Researcher: The target is the flagellar protein FliT from Eubacteriales: MIELANKYKDISLDIINKLKNKDIEEINELLDIRQNILDDVTNSKQFKDILLKENILNIDETIKSLVKEQIESKKEEIKEHNRSKKASMSYINIGKENLNIFNKKV

The starting nanobody, numbered sequentially along its chain, is: QVQLVESGGGLVQAGGSLRLSCAASGSLSSYIFTGWYRQAPGKQRELVAAIFRNGGITYADSVKGRFTLSRDNAKNTVYLQMNSLKPEDTAVYYCNVYDRRDYWGQGTQVTVSS

This is the structural model for those sequences.
Amino acid sequence: MIELANKYKDISLDIINKLKNKDIEEINELLDIRQNILDDVTNSKQFKDILLKENILNIDETIKSLVKEQIESKKEEIKEHNRSKKASMSYINIGKENLNIFNKKV
Amino acid sequence: QVQLVESGGGLVQAGGSLRLSCAASGSLSSYIFTGWYRQAPGKQRELVAAIFRNGGITYADSVKGRFTLSRDNAKNTVYLQMNSLKPEDTAVYYCNVYDRRDYWGQGTQVTVSS
């Protein structure tokens, strides 16, 4: 459980780094990898306890705020290009890809 | 608008120490995220250490046990104590504050000679 929790935290920090560097294309893949770690968890209480000690709630709050900022910035770009422009925007799956460990059915 | 003033960079031999300071114009205890990033030539900026609003601290694995982040709320200043410095720690170090927007300092050069 310690190794899985550390990996989960490290990926979550990498998501923050990518968001701050505006490197958006890899975010969905990182969120998928993070979700796959949850599928390998065999002791969800131990996993959650380790992540809480590693500040995962603060990390997740930071991710949510950064993702929200990116969406708002993209909406402003779309408004500027509203004359028949095709907006190709990578979807960030915020509601399903956030930390759901406390709500996970195990 | 948040303004950030970094100090404490310089040249140091491997194994040496430096202390970086970052003074903020606003209250550090209200920001979601305060900390340090670094960028080596030809590399992407990477997180070094951060402190969250509630006082929780996180470190990059490459600096754990060598670097210590601290915050003085009365002075609105965050410090990075860097010990056991290695040539690979050579980079421009940026103070960063996040509170709905990212704010960055000008950067301070840290050079570690072998």
């Amino acid at each position: 459980m310690i190794e899985l929790a550390n990996k989960y935290k490290d990926i979550s920090l990498d998501i923050i780094n990518k968001l701050k560097n505006k490197d958006i294309e890899e975010i969905n893949e990182l969120l998928d990898i993070r979700q796959n770690i949850l599928d390998d968890v065999t002791n969800s209480k131990q996993f959650k306890d380790i992540l809480l000690k590693e500040n995962i709630l603060n990390i997740d709050e930071t991710i949510k705020s950064l993702v929200k900022e990116q969406i708002e910035s993209k909406k402003e770009e779309i408004k500027e290009h509203n004359r028949s422009k095709k907006a190709s925007m990578s979807y960030i799956n915020i509601g399903k890809e956030n930390l759901n460990i406390f709500n996970k059915k195990v | 608008q948040v303004q950030l003033v970094e100090s404490g960079g310089g040249l140091v031999q491997a194994g040496g120490s430096l202390r970086l300071s970052c003074a903020a114009s606003g209250s550090l205890s209200s920001y979601i995220f305060t900390g340090w990033y670094r960028q080596a030539p030809g590399k992407q900026r990477e997180l070094v250490a951060a402190i969250f609003r509630n006082g929780g601290i996180t470190y990059a694995d490459s600096v754990k046990g060598r670097f210590t982040l601290s915050r003085d709320n009365a002075k609105n200043t965050v410090y990075l104590q860097m010990n056991s410095l290695k040539p690979e720690d050579t980079a421009v170090y940026y103070c960063n504050v996040y509170d709905r927007r990212d704010y960055w300092g000008q950067g301070t050069q840290v050079t570690v000679s072998s």

Modeller: All structures and effects on binding here come from computed models of the complex and its interface, not from measurement.

Researcher: What do the binder mutations N54T and T58W in CDR2 and R100H in CDR3 do?

Modeller: The starting nanobody has no reliable placement on the target, so its contacts are unknown. This design comes out behind it in the prediction. It is not reliably placed either, and the start remains the parent.

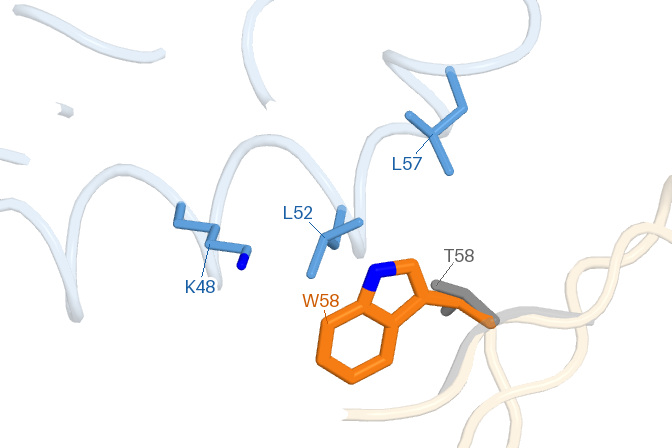
T58W near target K48, L52 and L57, with the old binder overlaid on the new pose (old side chain gray, new orange, target residues blue). Dashes in these pictures mark polar contacts in a single prediction; the description keeps to bonds found in a majority of the models.

Researcher: What about R53I alone, in CDR2?

Modeller: It falls behind the parent. Neither docks convincingly, so contacts cannot explain why.

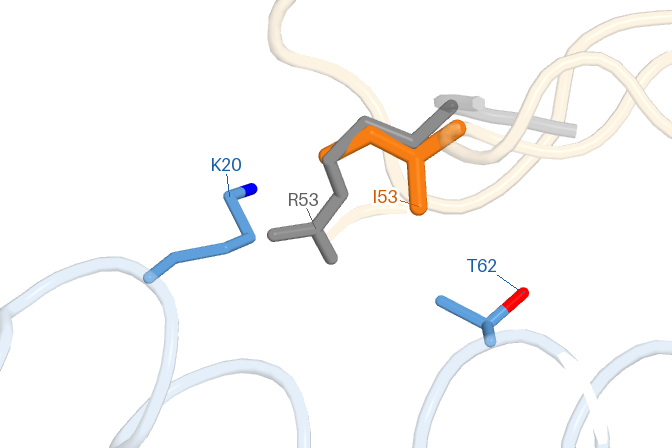
R53I near target K20 and T62, with the old binder overlaid on the new pose.

Researcher: And F33G in CDR1 with F52I in CDR2?

Modeller: The prediction puts this design behind too. Two aromatic rings are gone, but without a trustworthy pose their roles are unclear.

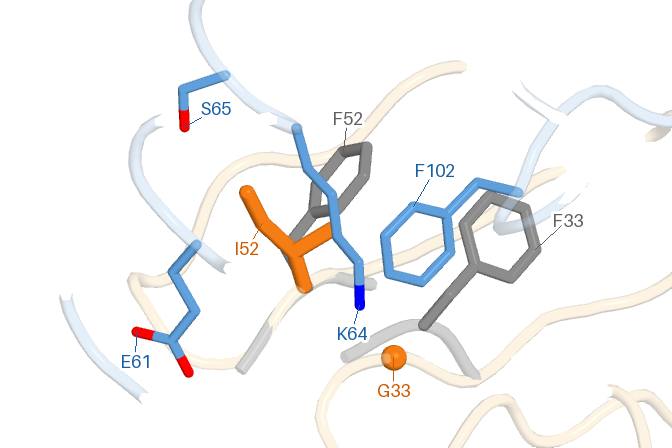
F52I and F33G near target E61, K64, S65 and F102, with the old binder overlaid on the new pose.

Researcher: How does I32L in CDR1 fare with F52W and R100K?

Modeller: It comes out ahead and becomes the parent, now with a credible pose. L32 rests against target E61, W52 lies across target N55, N58, I59 and T62, and K100 grazes target S65 and E69. A broad ring plausibly suits that largely helical surface, but no single mutation can take the credit.

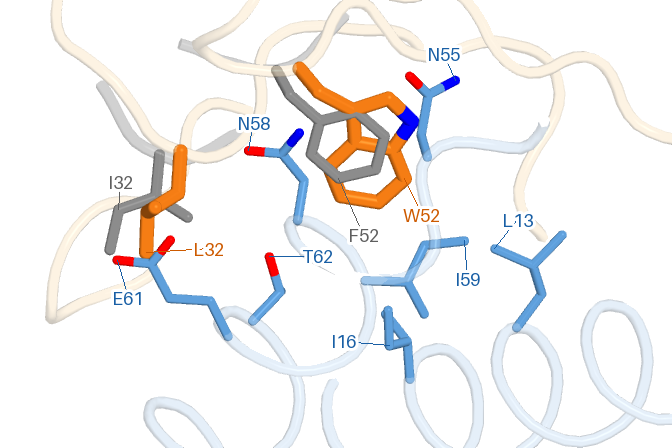
F52W and I32L with target L13, I16, N55, N58, I59, E61 and T62.

Researcher: What happens with G56I, R101A and D102M?

Modeller: G56 in CDR2 brushes target N55. In CDR3, R101 brushes target E69, while D102 forms a salt bridge with target K20 but sits near the similarly charged E69. The design lands far behind and loses its defined pose. Removing the salt bridge or crowding the glycine's site could be responsible.

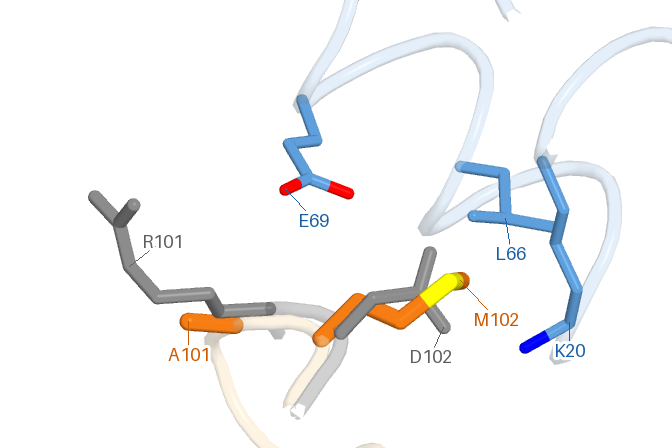
D102M and R101A overlaid on the parent's pose, near target K20, L66 and E69.

Researcher: And F33E by itself?

Modeller: F33 makes only glancing contact with target K20. This design comes out far ahead in the prediction and is the new parent. E33 forms a salt bridge with K20, and that charge pairing probably drives the gain. Binder Y37 also shifts its hydrogen bond from target N17 to K20, binder D102 settles against K20, and binder T58 gains a hydrogen bond to target N55.

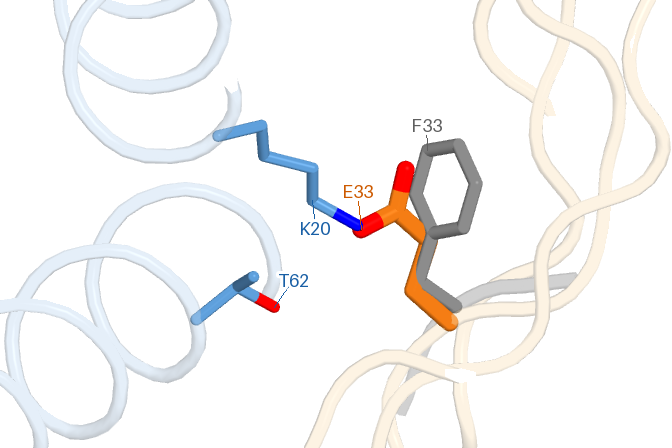
F33E with target K20 and T62.

Researcher: What does T58L do?

Modeller: Besides bonding to N55, T58 leans on target L13. The result is about level, so the parent stays. Leucine keeps the L13 contact and trades the hydrogen bond for packing against target I59, while binder W52 gains hydrogen bonds to target T62 and the N58 backbone. These exchanges may cancel out.

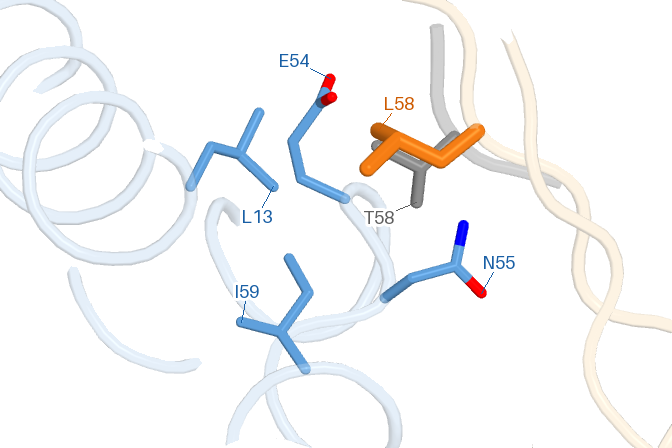
T58L with target L13, E54, N55 and I59.

Researcher: And Y98F, in CDR3?

Modeller: Y98 lies against target T62, S65 and L66, hydrogen bonding to S65 and to the backbone of S65 and L66. The design drops behind. Phenylalanine preserves the packing but makes none of those bonds, which suggests the hydroxyl matters.

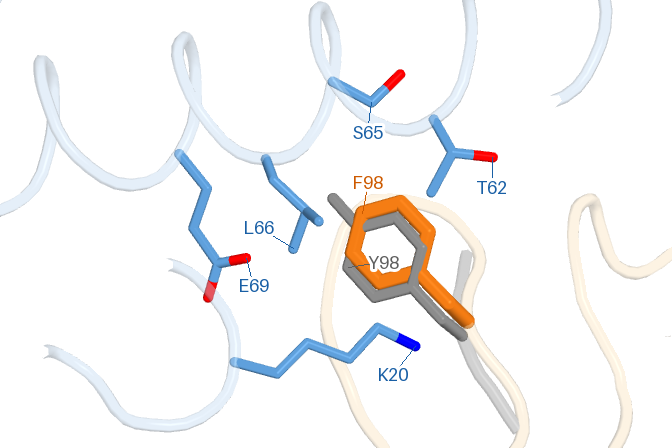
Y98F with target K20, T62, S65, L66 and E69.

Researcher: W52 covers target N55, N58, I59 and T62. What about W52T?

Modeller: It comes out far behind, with no dependable pose. Threonine is probably too small to cover that patch.

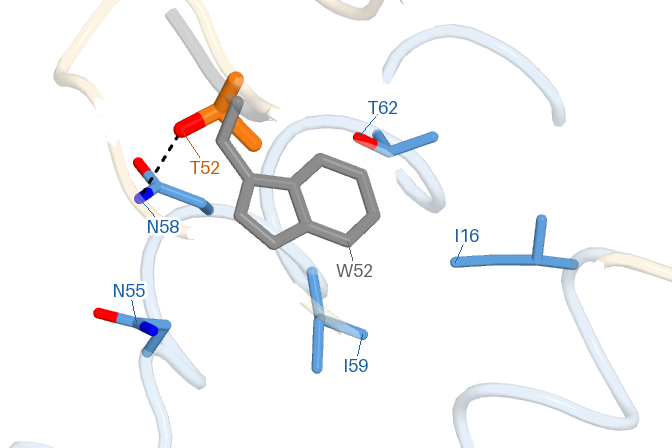
W52T with target I16, N55, N58, I59 and T62.

Researcher: And W52F at that patch, with K100R beside target S65 and E69?

Modeller: The prediction is roughly a tie, and the parent is kept. F52 packs against target N55, N58 and I59, and R100 remains peripheral. Binder T58 leaves target L13 and N55 for a hydrogen bond to target K9, which the binder's Y59 backbone also reaches. Either ring seems adequate at position 52. Both mutations restore starting residues, hinting that I32L mattered earlier, though E33 has since changed the context.

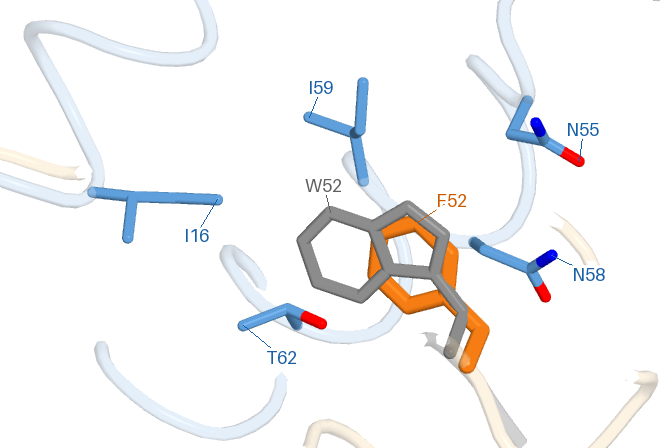
W52F with target I16, N55, N58, I59 and T62.

Researcher: How about Y59F with D102N?

Modeller: Y59, in CDR2, has no consistent target contact, and D102 still pairs with target K20 close to E69. This design moves ahead and takes over as parent. N102 packs against K20 and hydrogen bonds to it, the F59 backbone bonds to target K9, and binder T58 adds a bond to the target's E54 backbone. Asparagine may help by holding K20 without repelling E69, but neither mutation is tested alone.

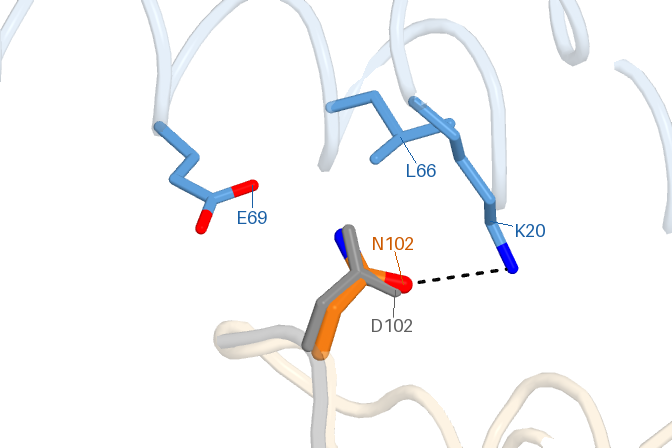
D102N with target K20, L66 and E69.

Researcher: What comes of E33T, T58V and N102S?

Modeller: E33 and N102 both hold target K20, while T58 touches target L13, E54 and N55. The design falls far behind and no longer docks reliably. Disrupting the partners of K20 is a plausible cause, although valine also lacks threonine's hydroxyl.

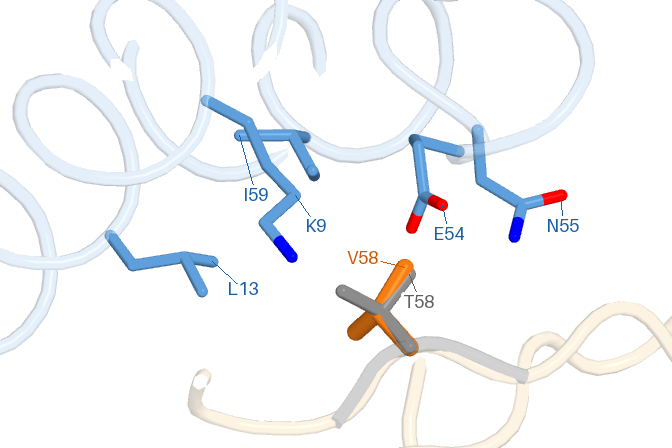
T58V overlaid on the parent's pose, near target K9, L13, E54, N55 and I59.

Researcher: R101 just brushes target E69. What does R101K do?

Modeller: It finishes about even, so arginine stays. Lysine makes no lasting target contact, suggesting that the original one contributes little.

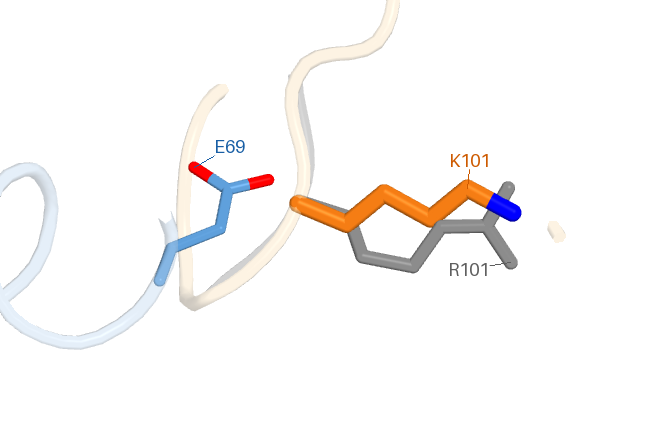
R101K with target E69.

Researcher: And R53Y, G56A and Y98Q together?

Modeller: R53 forms a salt bridge with target E61, G56 skims target N55, and Y98 holds the target helix around S65. The prediction places this design far behind, without a settled pose. Losing the salt bridge or the ring at 98 could explain it, as could adding bulk at 56.

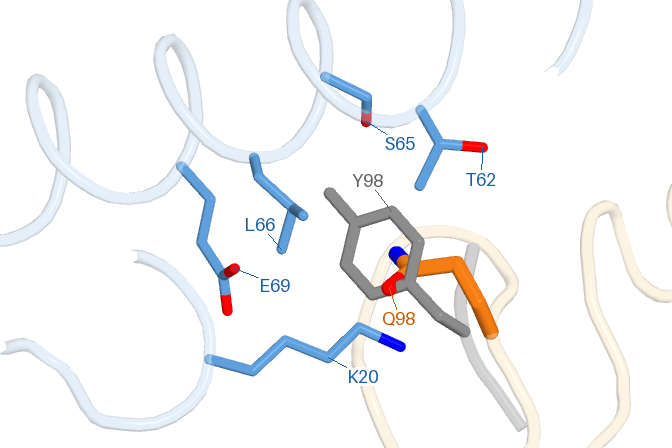
Y98Q overlaid on the parent's pose, near target K20, T62, S65, L66 and E69.

Researcher: What about R101N, at that light contact with target E69?

Modeller: There is little change, and the parent stands. N101 has no stable contact, while binder Y98 gains packing against target K20 and binder K100 against E69. The positive charge at 101 appears dispensable.

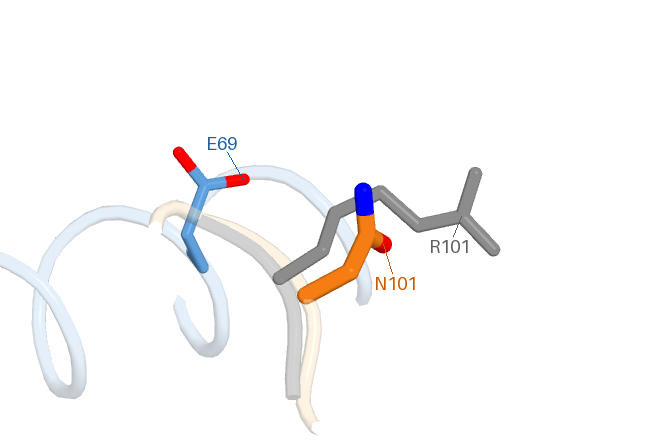
R101N with target E69.

Researcher: And T58Q?

Modeller: T58 rests on target L13 and bonds to target N55 and the E54 backbone. The design comes out level, so threonine is retained. Glutamine keeps L13 and hydrogen bonds to E54, and binder W52 swaps packing for a hydrogen bond at target T62. Binder N54 loses its packing against target N58, and binder F59 its bond to target K9. The site seems to tolerate several arrangements.

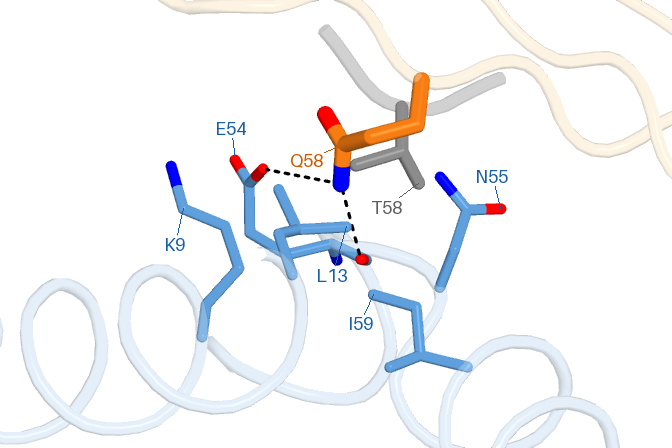
T58Q with target K9, L13, E54, N55 and I59.

Researcher: Which design is best overall?

Modeller: The one carrying I32L, E33 from F33E, F52W, Y59F, R100K and D102N. It comes out far ahead of the start, with a confidently predicted interface: QVQLVESGGGLVQAGGSLRLSCAASGSLSSYLETGWYRQAPGKQRELVAAIWRNGGITFADSVKGRFTLSRDNAKNTVYLQMNSLKPEDTAVYYCNVYDKRNYWGQGTQVTVSS

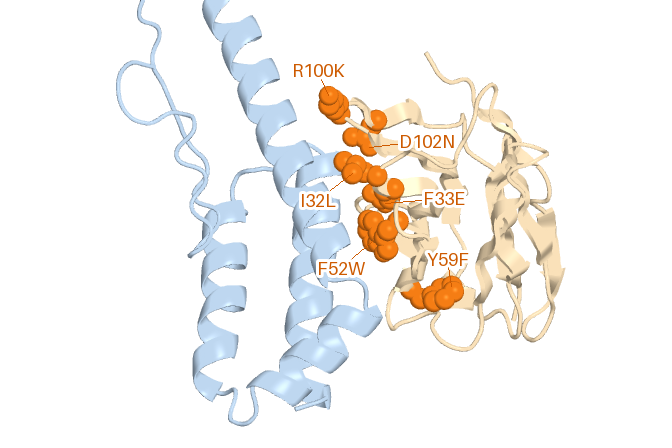
The final complex, with the target pale blue, the binder pale orange and side chains that differ from the start as orange spheres.

Researcher: What does this target want from a binder?

Modeller: The predictions favor surrounding target K20. An acidic side chain at binder position 33 has the clearest support, joined by hydrogen bonds from Y37, N96 and N102 and packing from W104. A neutral polar residue may suit 102 because target E69 is close.

They also favor an aromatic ring at binder position 52, either tryptophan or phenylalanine, and tyrosine at 98, with its hydroxyl toward target S65 and L66. Binder L32 and R53 meet target E61. The framework adds contacts that no mutation tests, including salt bridges from binder D61 to target K9 and from binder K64 to target E54.

Binder position 58 accepts threonine, leucine or glutamine, and 101 accepts arginine, lysine or asparagine. The predictions disfavor a small residue at 52, removal of the hydroxyl at 98, and combinations that strip away the partners of target K20. Glycine is the cautious choice at 56, since its replacements appear only in combined designs that fall far behind.